Nanobody edits against the DUF167 domain-containing protein of Anaerolinea thermolimosa

The residue to notice first in this site is a glutamate on an edge of the target, next to a patch that is otherwise mostly greasy. It carries a negative charge, and the middle of the binder's second loop sits right against it. The target is the DUF167 domain-containing protein from Anaerolinea thermolimosa, and the binder is a nanobody, a single antibody domain that makes contact mainly through three loops, CDR1, CDR2 and CDR3. Every structure and every effect on binding described here was computed; none was measured.

Target sequence: MKMRKNKASRFHDGQAGAAITVSVTQNASRNEIHAVQENGLIEVRLTEKNPGRVNEALLAFLGGILGGAAHPLEIVAGIQSSEKLVTILGLSAEQVQEKILAQIPHQ
Starting nanobody sequence: QVQLQESGGGLVQAGGSLRLSCAASGSSFGILAMGWYRQAPGKQREFVAISFSSGTELAGSVKGRFTISRDNAKNTVYLQMNSLEPEDTAVYYCNVLRGFFFYWGQGTQVTVSA

Backbone model:
Amino acid sequence: MKMRKNKASRFHDGQAGAAITVSVTQNASRNEIHAVQENGLIEVRLTEKNPGRVNEALLAFLGGILGGAAHPLEIVAGIQSSEKLVTILGLSAEQVQEKILAQIPHQ
Amino acid sequence: QVQLQESGGGLVQAGGSLRLSCAASGSSFGILAMGWYRQAPGKQREFVAISFSSGTELAGSVKGRFTISRDNAKNTVYLQMNSLEPEDTAVYYCNVLRGFFFYWGQGTQVTVSA
Repeated sequence: MKMRKNKASRFHDGQAGAAITVSVTQNASRNEIHAVQENGLIEVRLTEKNPGRVNEALLAFLGGILGGAAHPLEIVAGIQSSEKLVTILGLSAEQVQEKILAQIPHQ
Repeated sequence: QVQLQESGGGLVQAGGSLRLSCAASGSSFGILAMGWYRQAPGKQREFVAISFSSGTELAGSVKGRFTISRDNAKNTVYLQMNSLEPEDTAVYYCNVLRGFFFYWGQGTQVTVSA
């Protein structure tokens, strides 16, 4: 876990931030949300090839989907794993779910 | 809905150990992660440990002293706390991520005396 100086932006009682669990595949042909499993696990593909830069690439990609400048994102678990837990401040779980599912072609 | 039942808190001398447990009742479908956070008086709630499908993570301040384990058959997460220090004094909260939603327990007090 990478330690952050602003611990107040993390999980707070009564202000539970939204959280997602993602499974990241690197070295893909494009950045995309590939699928969301029925249990809620989000399959993310990233073009980034360097394992040391994948976390930054993930947060930038998710930030573009979730409005990250207004809604800070943080990887709170799985820093060195393909499966990661990401928290999002200032959005409800319903709002995050809606934004993520909008990335999946509905067919 | 997930209902969480925490137990195992208490008063212990520095250097001692406690084992926290938290059982999730209701449907287990979609439980992606179970973990522990803590909140000391006057401080923000902070991450302690989490267990999810690919493994576990612990906060740096507790690595080497705490371990987290999970019994999936019982939907129960455990926090083994060894070599406790007064700075570990806090209310410890269980949490569960199911789908896109966090659920929180009511908390259990851990007090470590010098």

Residues were numbered straight along each chain as shown, not by an antibody numbering scheme. That glutamate is E83 of the target, on a strand beside K84 and L85. In the starting model, the binder's CDR2 lay over it: F52 rested against target A77, G78 and E83, while S53 and S54 hydrogen-bonded to E83 and S81. The binder's CDR3 covered the greasy part, with F100 set among target I20, V36, I42, V96 and Q97. L97 sat against A19, F101 against A93 and E94, and F102 against F11 and A19. CDR1 reached the other side, where F29 met E38 and N39, and L32 met T21, N39, G40 and L41. Each variant below was built on the running best of its moment.

1. The first variant carried F52M + G55T, both in the binder's CDR2. F52 had lain against target A77, G78 and E83, whereas G55, with no side chain to offer, had made no steady contact. Regarding the target, the F52M + G55T variant was predicted to be a better binder than the running best, so both edits were carried forward. In the new model M52 lay along E83, K84 and L85, and T55 came loosely near G78 and S81. A flexible, nonpolar methionine may have followed this strand more easily than a rigid ring, but the two edits came together and the gain can't be assigned to either.

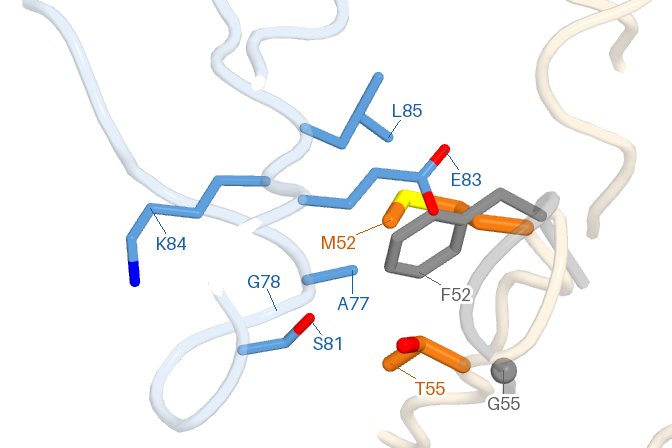
Close-up of F52M + G55T, with the old side chains in gray, the new ones in orange and target residues A77, G78, S81, E83, K84 and L85 in blue. Only one of the repeated predictions is pictured each time, with dashes for its possible hydrogen bonds; the text counts only contacts that most of the models share.

2. Next came S28T, at the start of the binder's CDR1. S28 had made no steady contact with the target, and the edit added just one methyl group. With S28T, the binder may well bind the target less avidly, according to the prediction, and S28 was kept. T28 made no steady contact either. Elsewhere, the binder's R45 lost its place against target H12, while the backbone of G99 gained a hydrogen bond to the backbone of N39. Those distant changes point in opposite directions, and the contacts don't really explain the result.

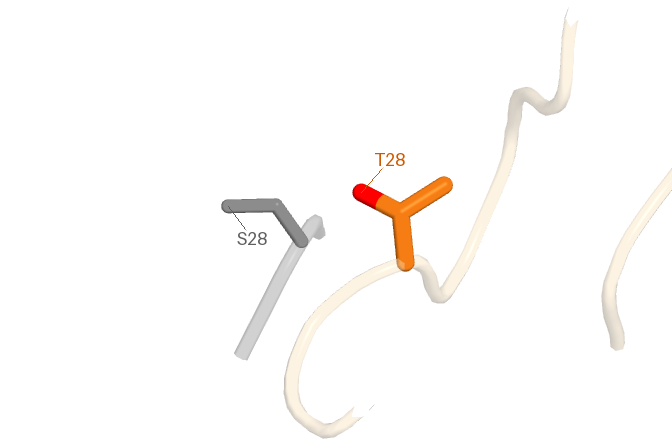
Close-up of S28T, where no target residue is close enough to be drawn.

3. The third variant was F102S, near the end of the binder's CDR3. F102 had been a large aromatic side chain set against target F11 and A19, and serine is small and polar. Entry — F102S, binder against the target: a predicted improvement on the running best. S102 joined M52 and T55 in the design. It still touched F11 but gave up A19. Around it, the binder's Y37 now met H12, Q44 met D13, and the backbone of S53 hydrogen-bonded to E83, although M52 lost K84 and W104 lost F11. One reading is that the smaller side chain gave its neighbors room to settle closer to the target.

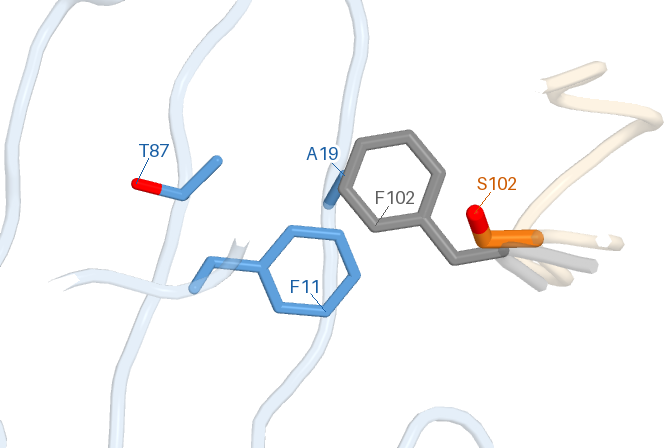
Close-up of F102S, with target residues F11, A19 and T87 drawn.

4. Then two loops were edited at once, with F29K in CDR1 and S54G in CDR2. The binder's F29 had covered target E38 and N39. S54 had bonded to E83 twice over, through its backbone and through its side chain. Regarding the target, the F29K + S54G variant was predicted to be a worse binder than the running best, and neither edit was kept. K29 found no steady partner, even with the negative charge of E38 in the neighborhood. G54 kept the backbone bond but had no side chain to make the other, and the binder's T55 lost S81. The likely cost was the lost aromatic contact, the lost side-chain bond, or both; the pair doesn't say which.

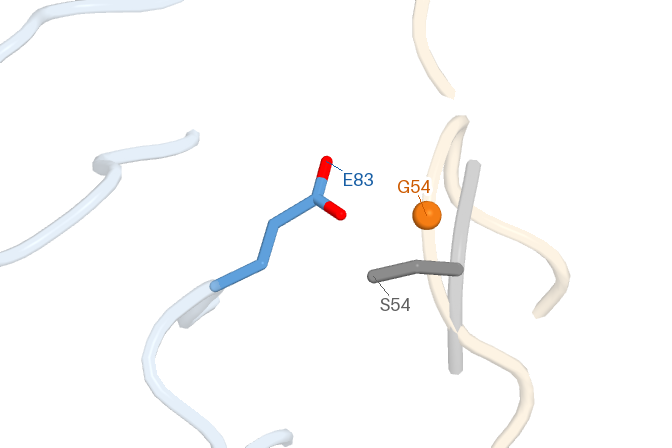
Close-up of S54G, with target residue E83 drawn.

5. The fifth variant joined L32W in CDR1 to F100Y in CDR3. The binder's L32 had touched target T21, N39, G40 and L41. F100 was buried more deeply, among I20, V36, I42, V96, Q97 and I100. With L32W + F100Y, the binder may well bind the target far less avidly; that was the prediction, and both original residues stayed. W32 kept T21 and L41, lost N39 and G40, and reached E83. Y100 gained A93 but lost V36 and I100. Even a new salt bridge between the binder's R45 and target D13 didn't make up the difference. Tyrosine brings a polar hydroxyl into a greasy pocket, which may have hurt, though the larger tryptophan could equally be to blame.

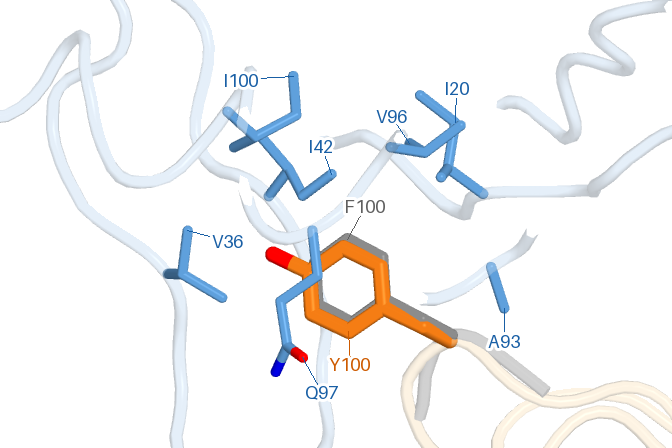
Close-up of F100Y, with target residues I20, V36, I42, A93, V96, Q97 and I100 drawn.

6. The sixth variant stayed in CDR3, with G99F + F101I. The binder's G99 had only skimmed target N39 and G40, while F101 had lain against A93 and E94 on a helix. Entry — G99F + F101I, binder against the target: a predicted regression from the running best. The design went on with G99 and F101. F99 did make firmer contact with N39, but I101 was left with a loose touch on A93 and nothing on E94. Isoleucine lacks the flat ring of phenylalanine, so it may have covered the helix less well. The bulk added at position 99 can't be ruled out as the cause.

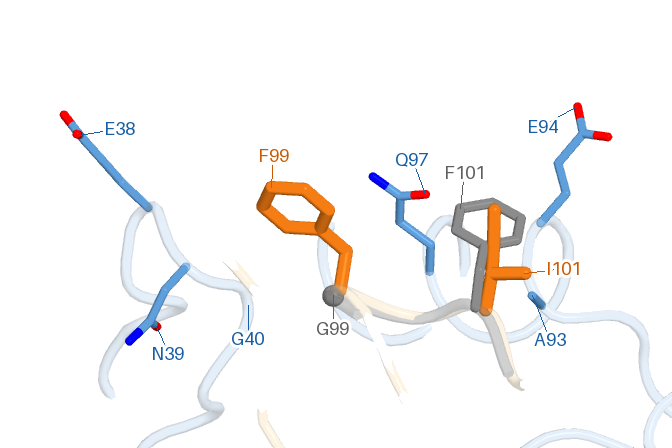
Close-up of G99F + F101I, with target residues E38, N39, G40, A93, E94 and Q97 drawn.

7. The next edit was G30N, in CDR1. The binder's G30 had come just within reach of target N39 and had no side chain to press against it. Regarding the target, the G30N variant was predicted to be as good a binder as the running best, and G30 was retained. N30 now made real contact with N39, and the backbone of G99 hydrogen-bonded to the backbone of that same residue. In exchange, the binder's T55 lost its contact with S81. A polar side chain at the polar edge of the site was apparently tolerated, without a predicted benefit.

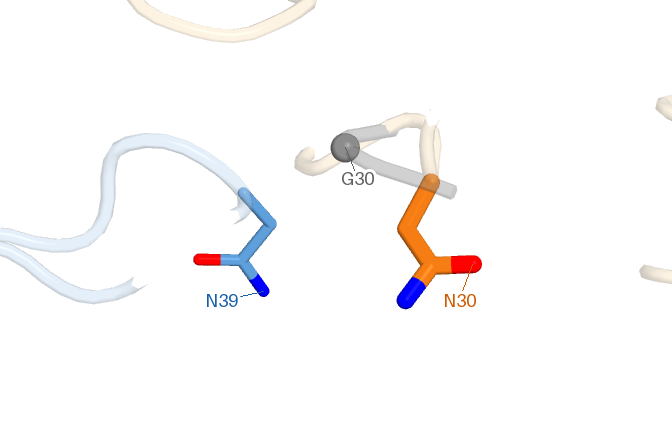
Close-up of G30N, with target residue N39 drawn.

8. Position 30 was edited again, this time as G30S + S102N. The binder's G30 had brushed target N39, and S102 had rested against F11. With G30S + S102N, the binder may well bind the target less avidly, by the same kind of prediction, so G30 and S102 stayed. S30 still only brushed N39. N102 hovered near F11, A18 and A19 without settling on any of them, and the binder's F29 lost both E38 and N39. Asparagine is larger than serine and may have sat less comfortably beside F11, but the variant doesn't separate that from the effect of S30.

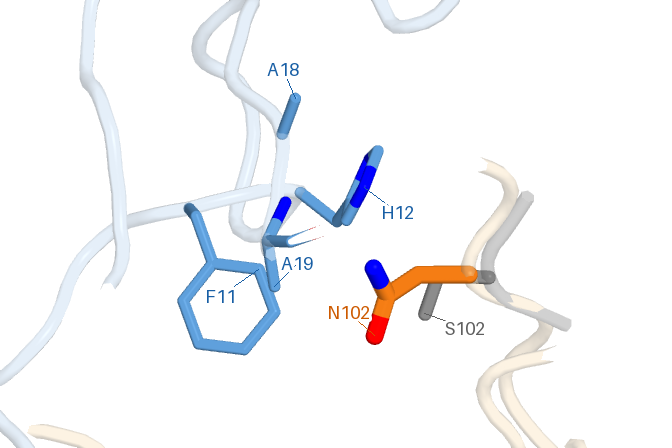
Close-up of S102N, with target residues F11, H12, A18 and A19 drawn.

9. The ninth variant was S53A + F100I, one edit in CDR2 and one in CDR3. The binder's S53 had bonded to target E83 through both backbone and side chain, and F100 had filled the pocket made by I20, V36, I42, V96, Q97 and I100. Entry — S53A + F100I, binder against the target: a large predicted regression from the running best. Both edits were dropped. The model gave no placement of the binder that could be trusted, so there are no new contacts to describe. Isoleucine is greasy but smaller than phenylalanine and has no ring, which may have left the pocket poorly filled; alanine's loss of the hydroxyl may also have mattered.

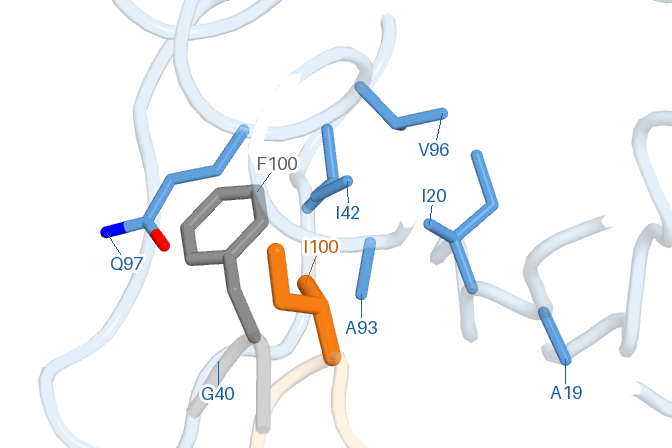
Close-up of F100I, with target residues A19, I20, G40, I42, A93, V96 and Q97 drawn.

10. S53R then tried a positive charge beside the glutamate. The binder's S53 still held target E83 by its backbone and its side chain. Regarding the target, the S53R variant was predicted to be as good a binder as the running best, and S53 remained in the design. R53 kept the backbone bond, but its long charged side chain formed no recorded salt bridge with E83. Nearby, the binder's Q44 lost D13, while F47 gained V76 and W104 gained F11. The surviving backbone bond may be why so large a change in side chain made so little difference.

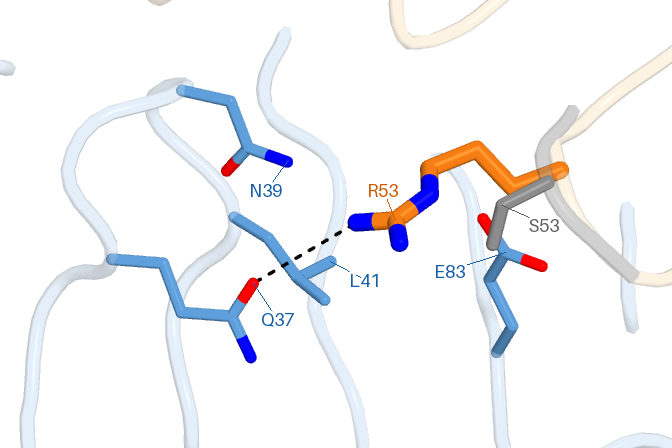
Close-up of S53R, with target residues Q37, N39, L41 and E83 drawn.

11. The eleventh variant was L32Q, in CDR1. The binder's L32 had a greasy side chain resting on target T21, N39, G40 and L41. With L32Q, the binder may well bind the target just as before, the prediction said, and L32 was left in place. Q32 hydrogen-bonded to T21, N39 and E83 and still lay against T21 and L41. The binder's T55 lost S81, while Y37 picked up F11. The new polar bonds probably paid for the greasy contact that was given up, leaving the balance where it had been.

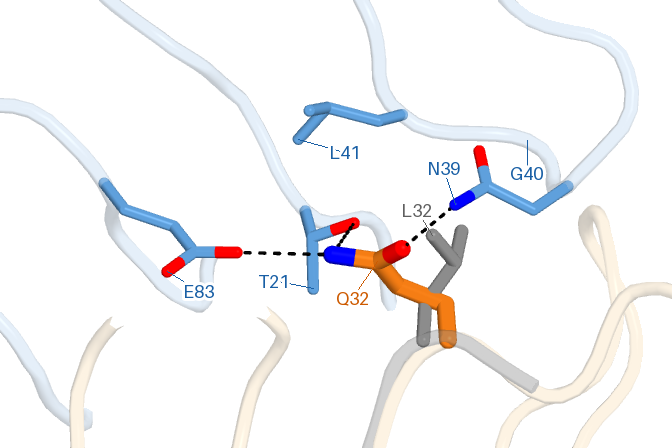
Close-up of L32Q, with target residues T21, N39, G40, L41 and E83 drawn.

12. A shorter relative followed at the same place, L32N. The binder's L32 again started from its contacts with target T21, N39, G40 and L41. Entry — L32N, binder against the target: no predicted change from the running best. L32 was kept once more. N32 hydrogen-bonded to T21 and to the backbone of N39, and it lay against N39, but it no longer reached G40 or L41. The binder's F29 also lost N39. As with glutamine, hydrogen bonds seem to have stood in for greasy contact.

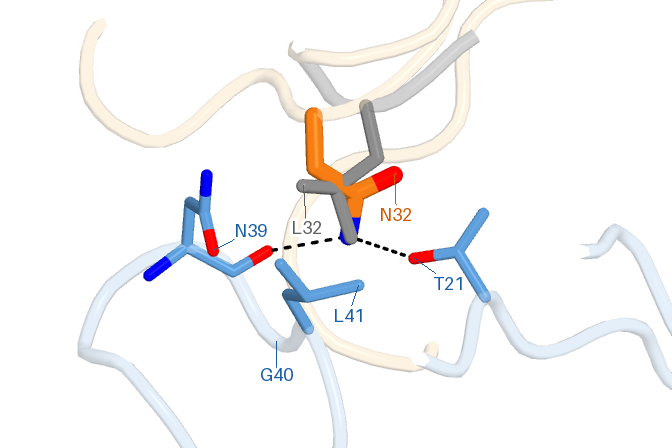
Close-up of L32N, with target residues T21, N39, G40 and L41 drawn.

13. Two CDR3 residues changed together in L97F + F100N. The binder's L97 had been set against target A19 and I20, and F100 was still in its pocket of I20, V36, I42, V96, Q97 and I100. Regarding the target, the L97F + F100N variant was predicted to be a far worse binder than the running best, and both edits were left behind. Again the model offered no reliable placement, so the new contacts can't be read. Asparagine is small and polar, a poor match for a greasy pocket, and that may account for much of the loss. The part played by the bulkier F97 is unknown.

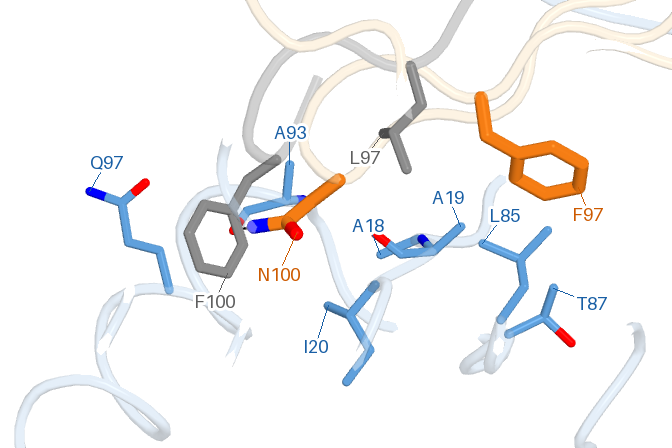
Close-up of F100N + L97F, with target residues A18, A19, I20, L85, T87, A93 and Q97 drawn.

14. M52Y returned to the center of CDR2. The binder's M52 had by now settled against target A77, E83 and L85. With M52Y, the binder may well bind the target far less avidly, as predicted, and M52 stayed. The side chain of Y52 hydrogen-bonded to the backbone of E83 and lay against that residue, but A77 and L85 were lost. The whole binder also shifted: Y37 came away from H12, Q44 came away from D13, and the backbone bond from S53 to E83 disappeared. Tyrosine is bulkier and stiffer than methionine, so it may have pushed the loop off its seat.

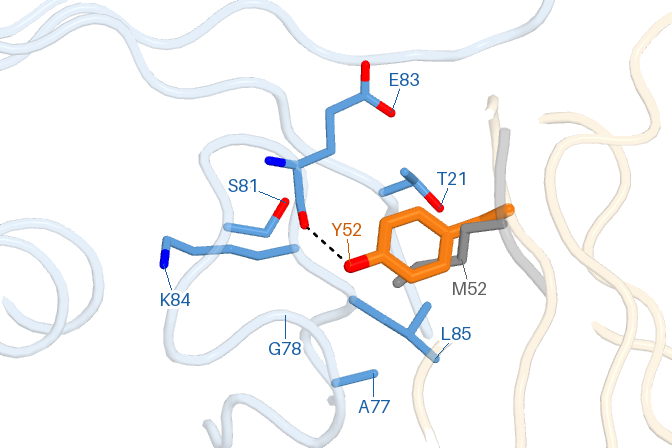
Close-up of M52Y, with target residues T21, A77, G78, S81, E83, K84 and L85 drawn.

15. F101Y, in CDR3, added a single hydroxyl to an aromatic ring. The binder's F101 had covered target A93 and E94. Entry — F101Y, binder against the target: no predicted change from the running best. F101 was retained. Y101 held on to A93 and let go of E94, while the binder's W104 exchanged H12 for F11 and Y37 lost H12. The ring itself was preserved, which may be why the outcome held steady.

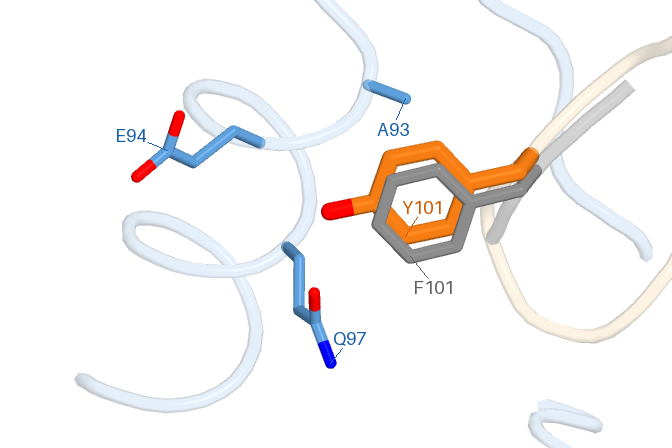
Close-up of F101Y, with target residues A93, E94 and Q97 drawn.

16. M52R put a positive charge in the middle of CDR2. The binder's M52 was still resting on target A77, E83 and L85. Regarding the target, the M52R variant was predicted to be a far worse binder than the running best, and M52 was kept. No dependable placement came out of the model. On charge alone, arginine beside E83 might look attractive, but M52 also served the nonpolar A77 and L85, and a charged side chain probably suited them badly.

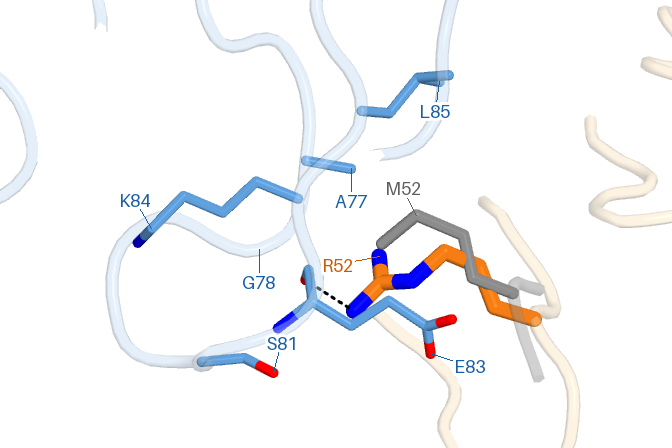
Close-up of M52R, with target residues A77, G78, S81, E83, K84 and L85 drawn.

17. The next variant was I50V + S53E, both in or beside the binder's CDR2 contact with the strand. I50 had lightly touched target A77 and L85, and S53 had held E83 through backbone and side chain. With I50V + S53E, the binder may well bind the target more avidly, by prediction, and both edits were carried forward. V50 kept the same light touch. E53 kept the backbone bond to E83, although it placed one negative charge near another, which would normally be unfavorable. The binder's F47 gained V76 and W104 gained F11. Those two contacts may have helped, but they don't fully explain the gain, nor does the variant show which edit mattered.

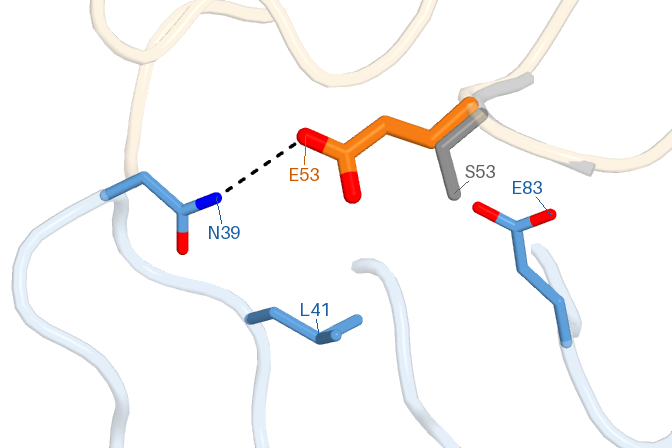
Close-up of S53E, with target residues N39, L41 and E83 drawn.

18. L32H went back to CDR1. The binder's L32 was in its familiar place against target T21, N39, G40 and L41. Entry — L32H, binder against the target: a predicted regression from the running best. L32 was kept. H32 touched the same four residues and even added a side-chain hydrogen bond to the backbone of N39. On paper nothing was lost, so the contacts don't explain the drop.

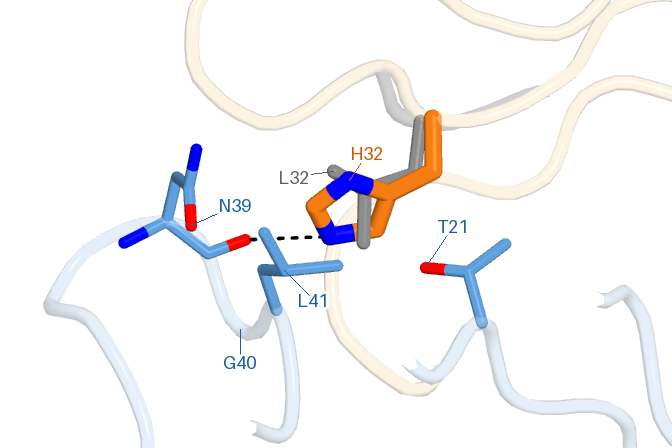
Close-up of L32H, with target residues T21, N39, G40 and L41 drawn.

The overall best was therefore the design with F52M, G55T, F102S, I50V and S53E. It was predicted to bind far better than the starting nanobody, with a confidently modelled interface.

Final nanobody sequence: QVQLQESGGGLVQAGGSLRLSCAASGSSFGILAMGWYRQAPGKQREFVAVSMESTTELAGSVKGRFTISRDNAKNTVYLQMNSLEPEDTAVYYCNVLRGFFSYWGQGTQVTVSA

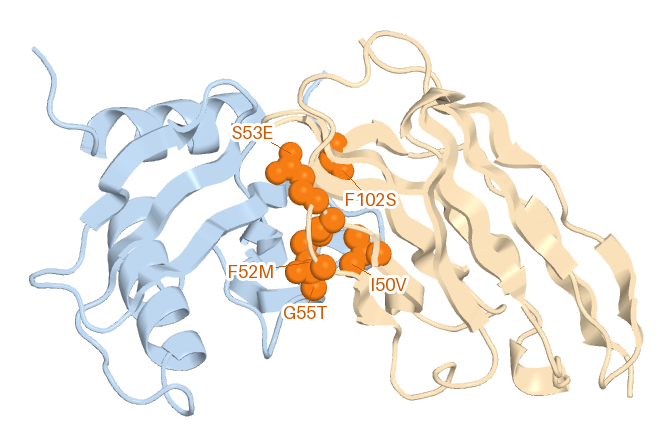
The whole final complex, with the target in pale blue, the binder in pale orange and the side chains that differ from the start as orange spheres.

What does this target want from a binder? The predictions favor a large, greasy aromatic at binder position 100, buried among target I20, V36, I42, V96, Q97 and I100. Tyrosine, isoleucine and asparagine all appeared there in much weaker variants, though always with a second edit. Beside it, L97 suited A19 and I20, and an aromatic ring at 101 suited A93, with phenylalanine and tyrosine about equal.

Over the E83 strand, the predictions favor a flexible, nonpolar methionine at position 52, touching A77, E83 and L85; tyrosine and arginine, each tested alone, were both far worse. Position 53 tolerated serine or arginine, and glutamate came in with a gain shared with I50V. In all three the backbone bond to E83 was present, so that bond looks more worth protecting than any particular side chain. S54 is best left alone, since it bonds to E83 through both backbone and side chain, and T55 adds bonds to S81 and E83 in the final model.

At the polar edge, F29 covered E38 and N39, and lysine there came with a loss, again in a pair. Position 32 accepted leucine, glutamine or asparagine, but histidine was worse. Near F11, a small serine at 102 was preferred to phenylalanine. The things to avoid, then, are polar or undersized side chains in the greasy pocket, and stiff or charged ones at position 52. An attractive charge near E83 is no promise of a gain.